Side-chain recognition between a minibinder and SirA

The starting design was a 76-residue minibinder that laid three strands across a largely helical surface of SirA, the sporulation inhibitor of replication protein from Erysipelotrichales. All structures and binding outcomes described here were computed, and none was measured.

Target sequence: MVIEMNTYKIYKLNPNVVGLLEQYPEVKNQIINIEPKNVFFTKQMECLFGNNEGVSDFIEYKLKDRYDYHRDKNKHVIDNQLTKEEMICVIHDYYIIIEANKKTNIFLDILYQISKSYVIMVEQSKNLEV

Starting design: NDPGRRIEARADRVRLGDREFALLIVKDNGRPFSFFAPLTPRMRRGGISLREAIREALRVYPEKADLLREALRRAR

Predicted starting complex, target first:
């Protein structure tokens, strides 16, 4: 059986970033040419994006009554054997990774309740055999 | 020291969310590089110092040390 898994890398855009990029095109050009594994660019990205403090506690608060939800530190899992819904959300200080077998997922909905400034920067699809 | 190499540097105070930085832009023969450097206590209280911004950038971005050292040498 093949299950399509989607991976999302999500960043919280700081409020002043749009204005900054308009005022400093040099920064905009640097962001456009990001090399993801380059330490110099990674340090720049961490300055441009908001911190995810408190997000794990809020997720747990919203989902604690679901029997198919559990949390291990910064890792949040929904695994429903009846609906076949599988979702993992890992909260990092300056980005979030979501893996889900559905395009619409509750972790994204919860993030948007926290802030409308969350943006999906990377979206990838994989087929996994179960 | 390359007398034909053109190094231009400037620094401005910028705010990104609840954090403030010295945004240092260094142009190396017209090619720009930007750096977000922490503010020193002096810069936090007053105006941005180009030399202090470059020194702070050197600490945070050792991977660009050659460019930043040259910028520091030419800064006032």
């Amino acid at each position: 059986m093949v299950i399509e898994m989607n991976t999302y890398k999500i960043y919280k855009l700081n409020p002043n970033v749009v204005g900054l990029l308009e005022q400093y095109p040099e920064v905009k050009n640097q962001i456009i040419n990001i090399e993801p594994k380059n330490v110099f660019f990674t340090k720049q990205m961490e300055c441009l994006f908001g911190n995810n403090e408190g997000v794990s506690d809020f997720i747990e608060y919203k989902l604690k009554d679901r029997y198919d939800y559990h949390r291990d530190k910064n890792k949040h899992v929904i695994d429903n054997q009846l609906t076949k819904e599988e979702m993992i959300c890992v909260i990092h200080d300056y980005y979030i990774i979501i893996e889900a077998n559905k395009k619409t997922n509750i972790f994204l909905d919860i993030l948007y309740q926290i802030s409308k400034s969350y943006v999906i920067m990377v979206e990838q699809s994989k087929n996994l055999e179960v | 020291n390359d007398p034909g190499r053109r190094i231009e540097a400037r620094a401005d105070r910028v705010r990104l969310g609840d954090r403030e930085f010295a945004l240092l832009i260094v142009k190396d023969n017209g090619r720009p590089f930007s750096f977000f450097a922490p503010l020193t206590p002096r810069m936090r209280r007053g105006g941005i110092s180009l030399r202090e911004a470059i020194r702070e950038a050197l600490r945070v971005y050792p991977e660009k040390a050659d460019l930043l050292r040259e910028a520091l040498r030419r800064a006032r």

The binder's Val14, Leu16, Leu23 and Phe36 covered a hydrophobic patch that included SirA's Leu20, Tyr24, Val27 and Leu48. On one flank, binder Arg10 and Lys27 formed salt bridges with target Glu26. On the other, binder residues Val60 to Lys64 met target Phe40 and Lys43. Each mutant was made from the parent, meaning the best design up to that point.

P32K was predicted to bind far more weakly than the parent. Pro32, in the binder's third strand, had rested against target Glu26, and the mutant could not be placed reliably. Lysine might have complemented that charge, but proline's compact shape or rigidity probably mattered more.

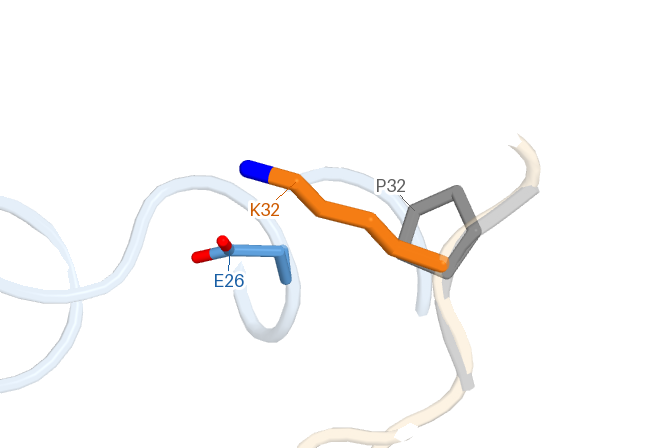
P32K overlaid on the parent's pose beside target Glu26, with the old side chain gray, the new one orange and target residues blue. The close-ups each come from a single predicted structure, whose polar contacts are dashed; the description keeps to bonds found in a majority of the models.

Predicted binding after F36I/V60R was much weaker, with no dependable binding mode. Binder Phe36 had reached SirA's Leu20, Val27, Gln44 and Leu48, while the Val60 backbone had hydrogen-bonded to target Lys43. Either losing the ring or bringing a positive charge near that lysine could have been responsible.

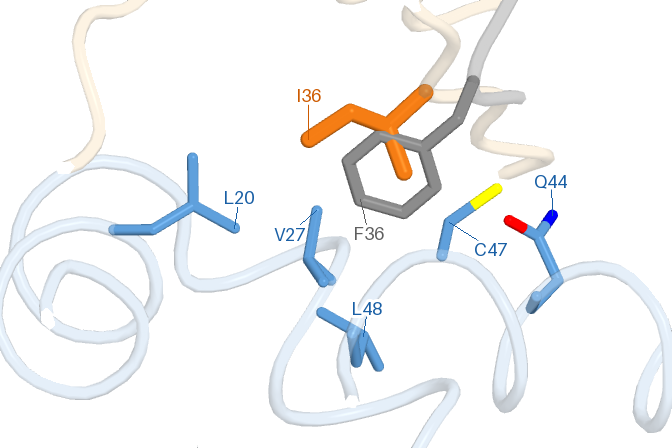
F36I overlaid on the parent's pose among target Leu20, Val27, Gln44 and Leu48.

The R10K/E63Q mutant was classed by prediction as affinity-reducing. The binder lost its salt bridges from position 10 to target Glu26 and from position 63 to target Lys43, along with the Val60 hydrogen bond. Lysine's shorter reach and glutamine's lack of charge offered plausible explanations.

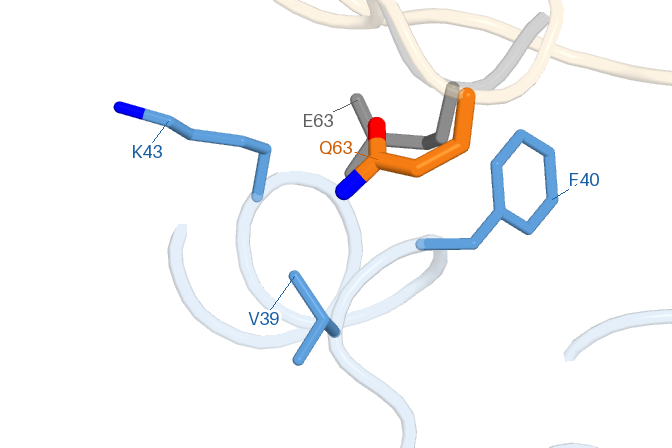
E63Q beside target Val39, Phe40 and Lys43.

The L16I variant outperformed the parent in modelled binding and replaced it. This first-strand side chain kept its contacts with SirA's Leu20 and Cys47 and exchanged Val17 and Leu48 for Asn14. Beta branching may have suited the strand, since the contacts alone did not explain the gain.

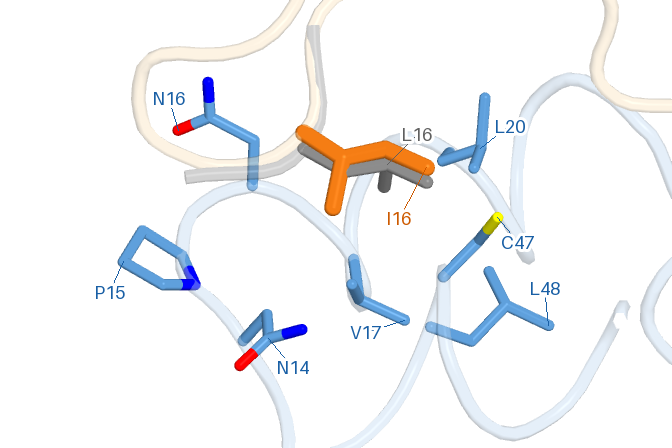
L16I among target Asn14, Val17, Leu20, Cys47 and Leu48.

Against the new parent, V14I/I16L was computed to bind more weakly. Binder Ile14 touched target Leu20 and Tyr24 just as valine had, but the restored Leu16 retained only target Leu20, and binder Phe36 lost target Val27. Undoing the previous substitution may have been enough to cause the decline.

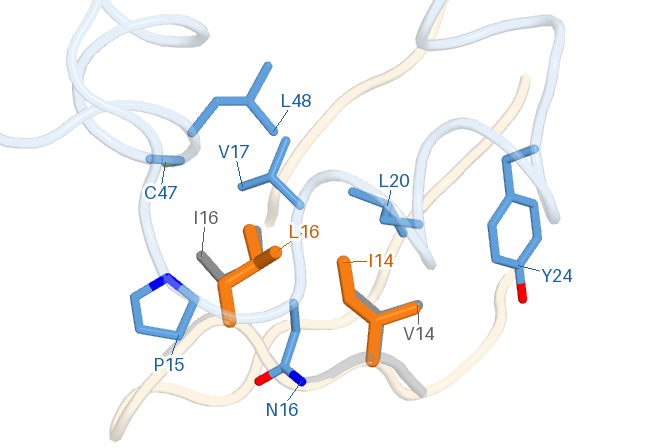
V14I/I16L with target Leu20, Tyr24, Cys47 and Leu48.

Binding after I16L/F33W was predicted to be far weaker. Leu16 met target Cys47 and Leu48 but left Asn14 and Leu20, while binder position 33 remained marginal to the interface. Backbone hydrogen bonds from Ser34 to target Gln44 and from Val60 to target Lys43 disappeared. The loss could not be assigned to either substitution alone.

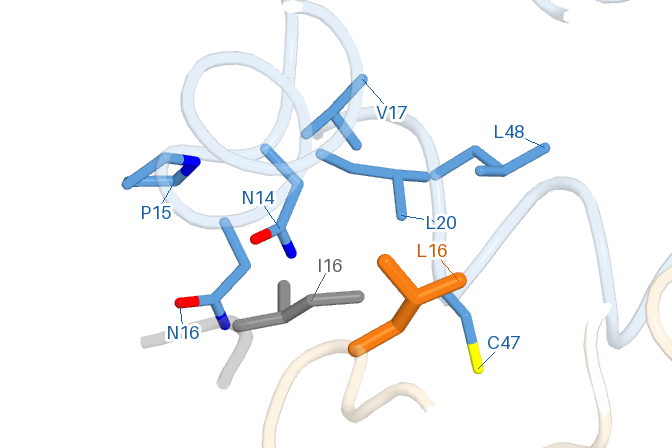
I16L among target Asn14, Leu20, Cys47 and Leu48.

Computation classed I16L/E63V as strongly affinity-reducing. Leu16 held only target Cys47, and Val63 could not preserve glutamate's salt bridge to target Lys43. Binder Tyr61 and Lys64 also lost their respective contacts with SirA's Lys43 and Phe40, suggesting that the surrounding loop had loosened.

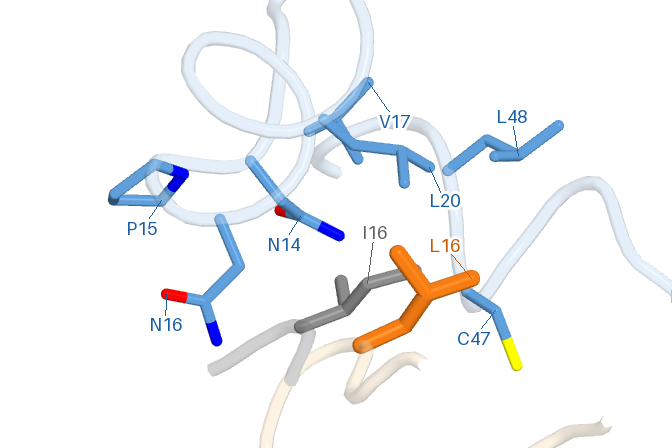
I16L with target Asn14, Val17, Leu20 and Cys47.

The I16Y/P32H variant fell far below the parent in predicted binding, and its position on SirA was uncertain. Ile16 had fitted against target Asn14, Leu20 and Cys47, and Pro32 against target Glu26. Tyrosine may have been too bulky, and the proline had again been removed.

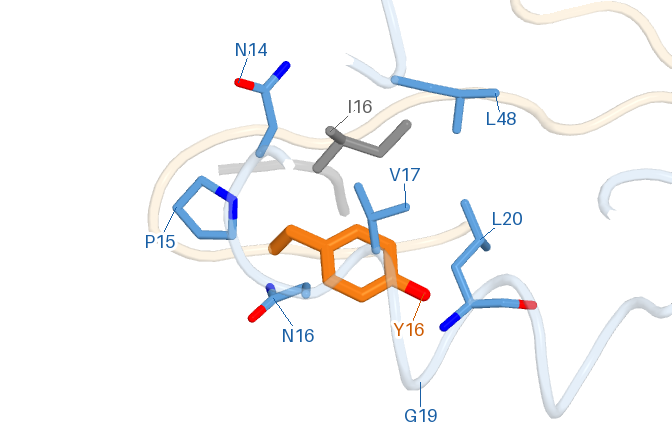
I16Y overlaid on the parent's pose near target Asn14, Val17, Leu20 and Leu48.

Relative to the parent, D12N/F36H gave much weaker modelled binding and no trustworthy complex. Binder Asp12 had hydrogen-bonded to target Tyr24, and Phe36 had occupied the hydrophobic patch. Asparagine may have been a poorer acceptor, and polar histidine may have been costly to bury.

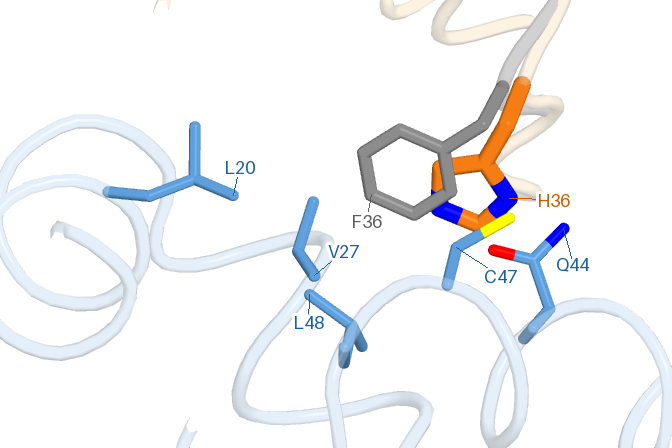
F36H overlaid on the parent's pose among target Leu20, Val27, Gln44, Cys47 and Leu48.

Expected binding after R15K was about the same, and the parent was retained. Both arginine and lysine only grazed target Asn16, so this first-strand side chain probably contributed little.

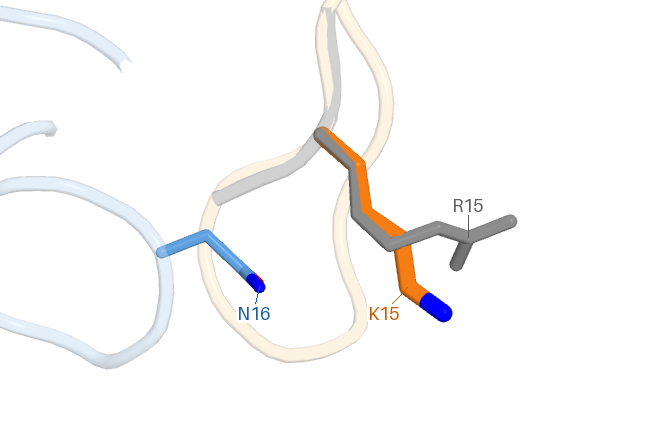
R15K beside target Asn16.

The S34T/F36Y mutant was predicted to be affinity-enhancing and became the parent. Thr34 gave up serine's hydrogen bonds to target Gln30, but nestled against SirA's Glu26, Val27 and Gln30 and bonded to Gln44 through its side chain as well as its backbone. Tyr36 stayed on target Gln44, Cys47 and Leu48 while leaving Leu20 and Val27. Threonine's added methyl group plausibly tightened the fit, although neither substitution was tested alone.

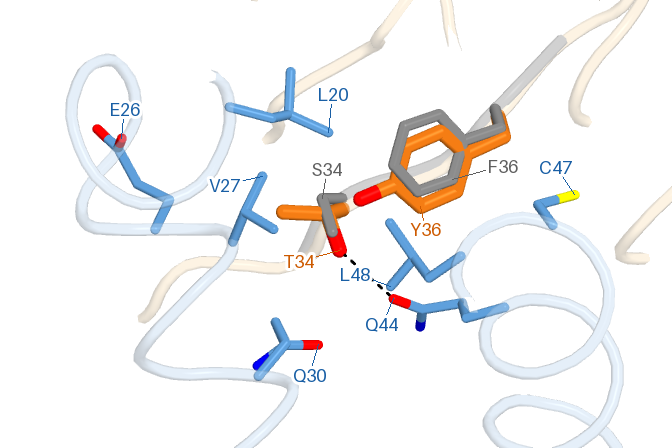
S34T/F36Y with target Glu26, Val27, Gln30, Gln44, Cys47 and Leu48.

The F33A/Y61E variant greatly underperformed the parent in computed binding and had no well-defined placement. Binder Phe33 had been peripheral, whereas Tyr61 had lain against target Phe40 and Lys43. Glutamate probably could not replace that aromatic surface, though alanine might also have weakened the third strand.

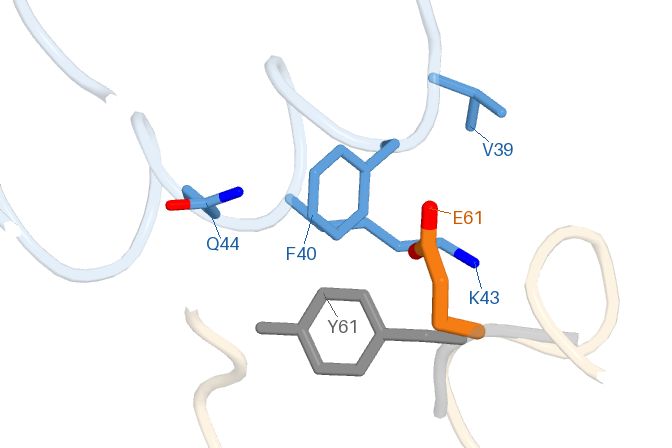
Y61E overlaid on the parent's pose near target Val39, Phe40, Lys43 and Gln44.

T34H/Y36W was predicted to bind far more weakly than the parent. His34 hydrogen-bonded to target Gln30 and Gln44, and Trp36 added target Leu20 to tyrosine's contacts, which hardly accounted for the result. Elsewhere, binder Gly17 lost its backbone hydrogen bond with target Pro15, perhaps because the larger side chains shifted the sheet.

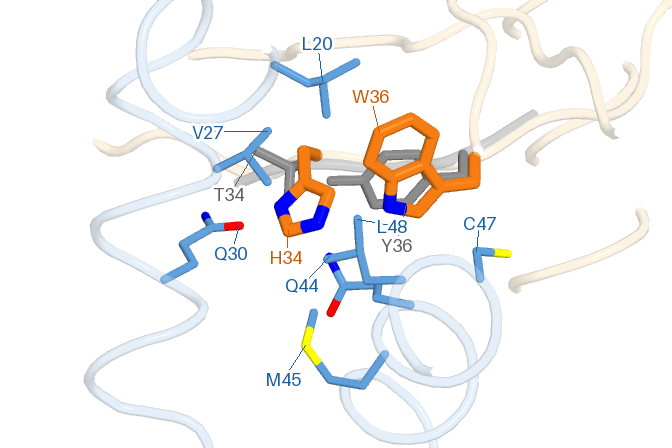
T34H/Y36W among target Leu20, Val27, Gln30, Gln44 and Leu48.

Modelled binding after I16M/I25L was much weaker. Met16 exchanged SirA's Asn14 and Leu48 for Val17 and Cys47, while Leu25 kept isoleucine's contacts with target Tyr24 and Glu26. Despite some gains elsewhere, binder Lys27 lost its salt bridge to that glutamate, and Arg10 left that tyrosine. Both substitutions removed beta branching, which may have unsettled the strands.

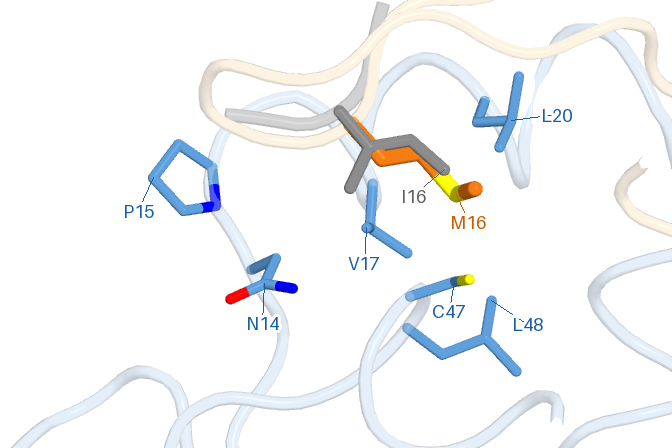
I16M among target Asn14, Val17, Leu20, Cys47 and Leu48.

The F21R/F33W mutant was computed to be affinity-enhancing and was carried forward. Arg21, in the second strand, touched target Cys47 as phenylalanine had, and Trp33 settled against target Phe40, which Phe33 had only skimmed. Binder Ile16 also regained target Cys47, and the Thr34 backbone bonded to target Gln30. The larger ring may have helped, but it had missed Phe40 in I16L/F33W, so any benefit apparently depended on the surrounding sequence.

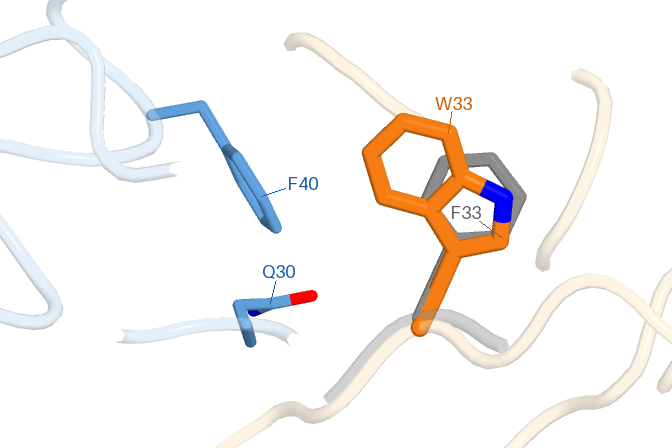
F33W beside target Gln30 and Phe40.

The G17N/L23E variant fell far short of the parent in predicted binding, and no credible arrangement emerged. Binder Leu23 had lain on target Tyr24 and Val27, where glutamate would probably have buried a charge. Replacing Gly17 could also have distorted the loop that bonded to target Pro15.

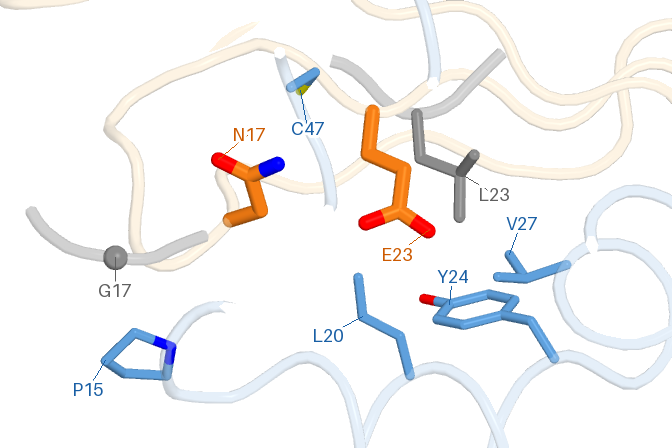
G17N/L23E overlaid on the parent's pose with target Pro15, Leu20, Tyr24 and Val27.

The best design overall carried L16I/F21R/F33W/S34T/F36Y. It was predicted to bind far better than the starting design, with a confidently modelled interface.

Final design: NDPGRRIEARADRVRIGDRERALLIVKDNGRPWTFYAPLTPRMRRGGISLREAIREALRVYPEKADLLREALRRAR

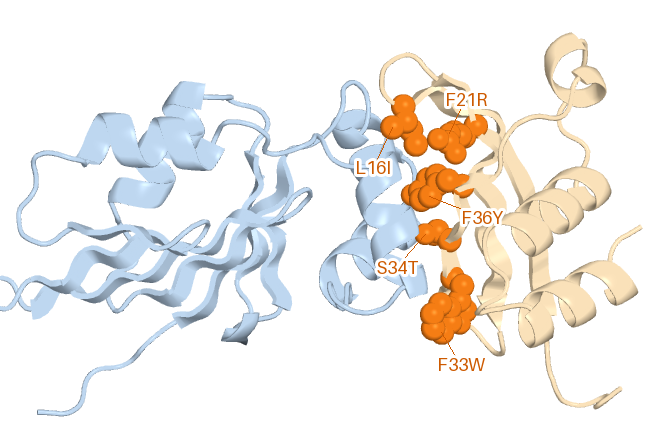
The final complex, with SirA pale blue, the binder pale orange and side chains that differ from the start as orange spheres.

The predictions favored a binder that covered SirA's hydrophobic patch with moderately sized aliphatic side chains at positions 14, 16, 23 and 25, with isoleucine preferred to leucine at 16. They favored binder Thr34 and Tyr36 together against target Gln44, and aromatic residues around target Phe40, including Tyr61 and, when introduced with Arg21, Trp33. At the edges, the better designs kept complementary charges, with Arg10 and Lys27 facing target Glu26 and Glu63 facing target Lys43, and they retained binder Asp12, Gly17 and Pro32. The predictions disfavored replacing Pro32 and, on the less direct evidence of paired substitutions, breaking the salt bridges, placing glutamate or histidine on the hydrophobic patch, or enlarging positions 16, 34 and 36 further.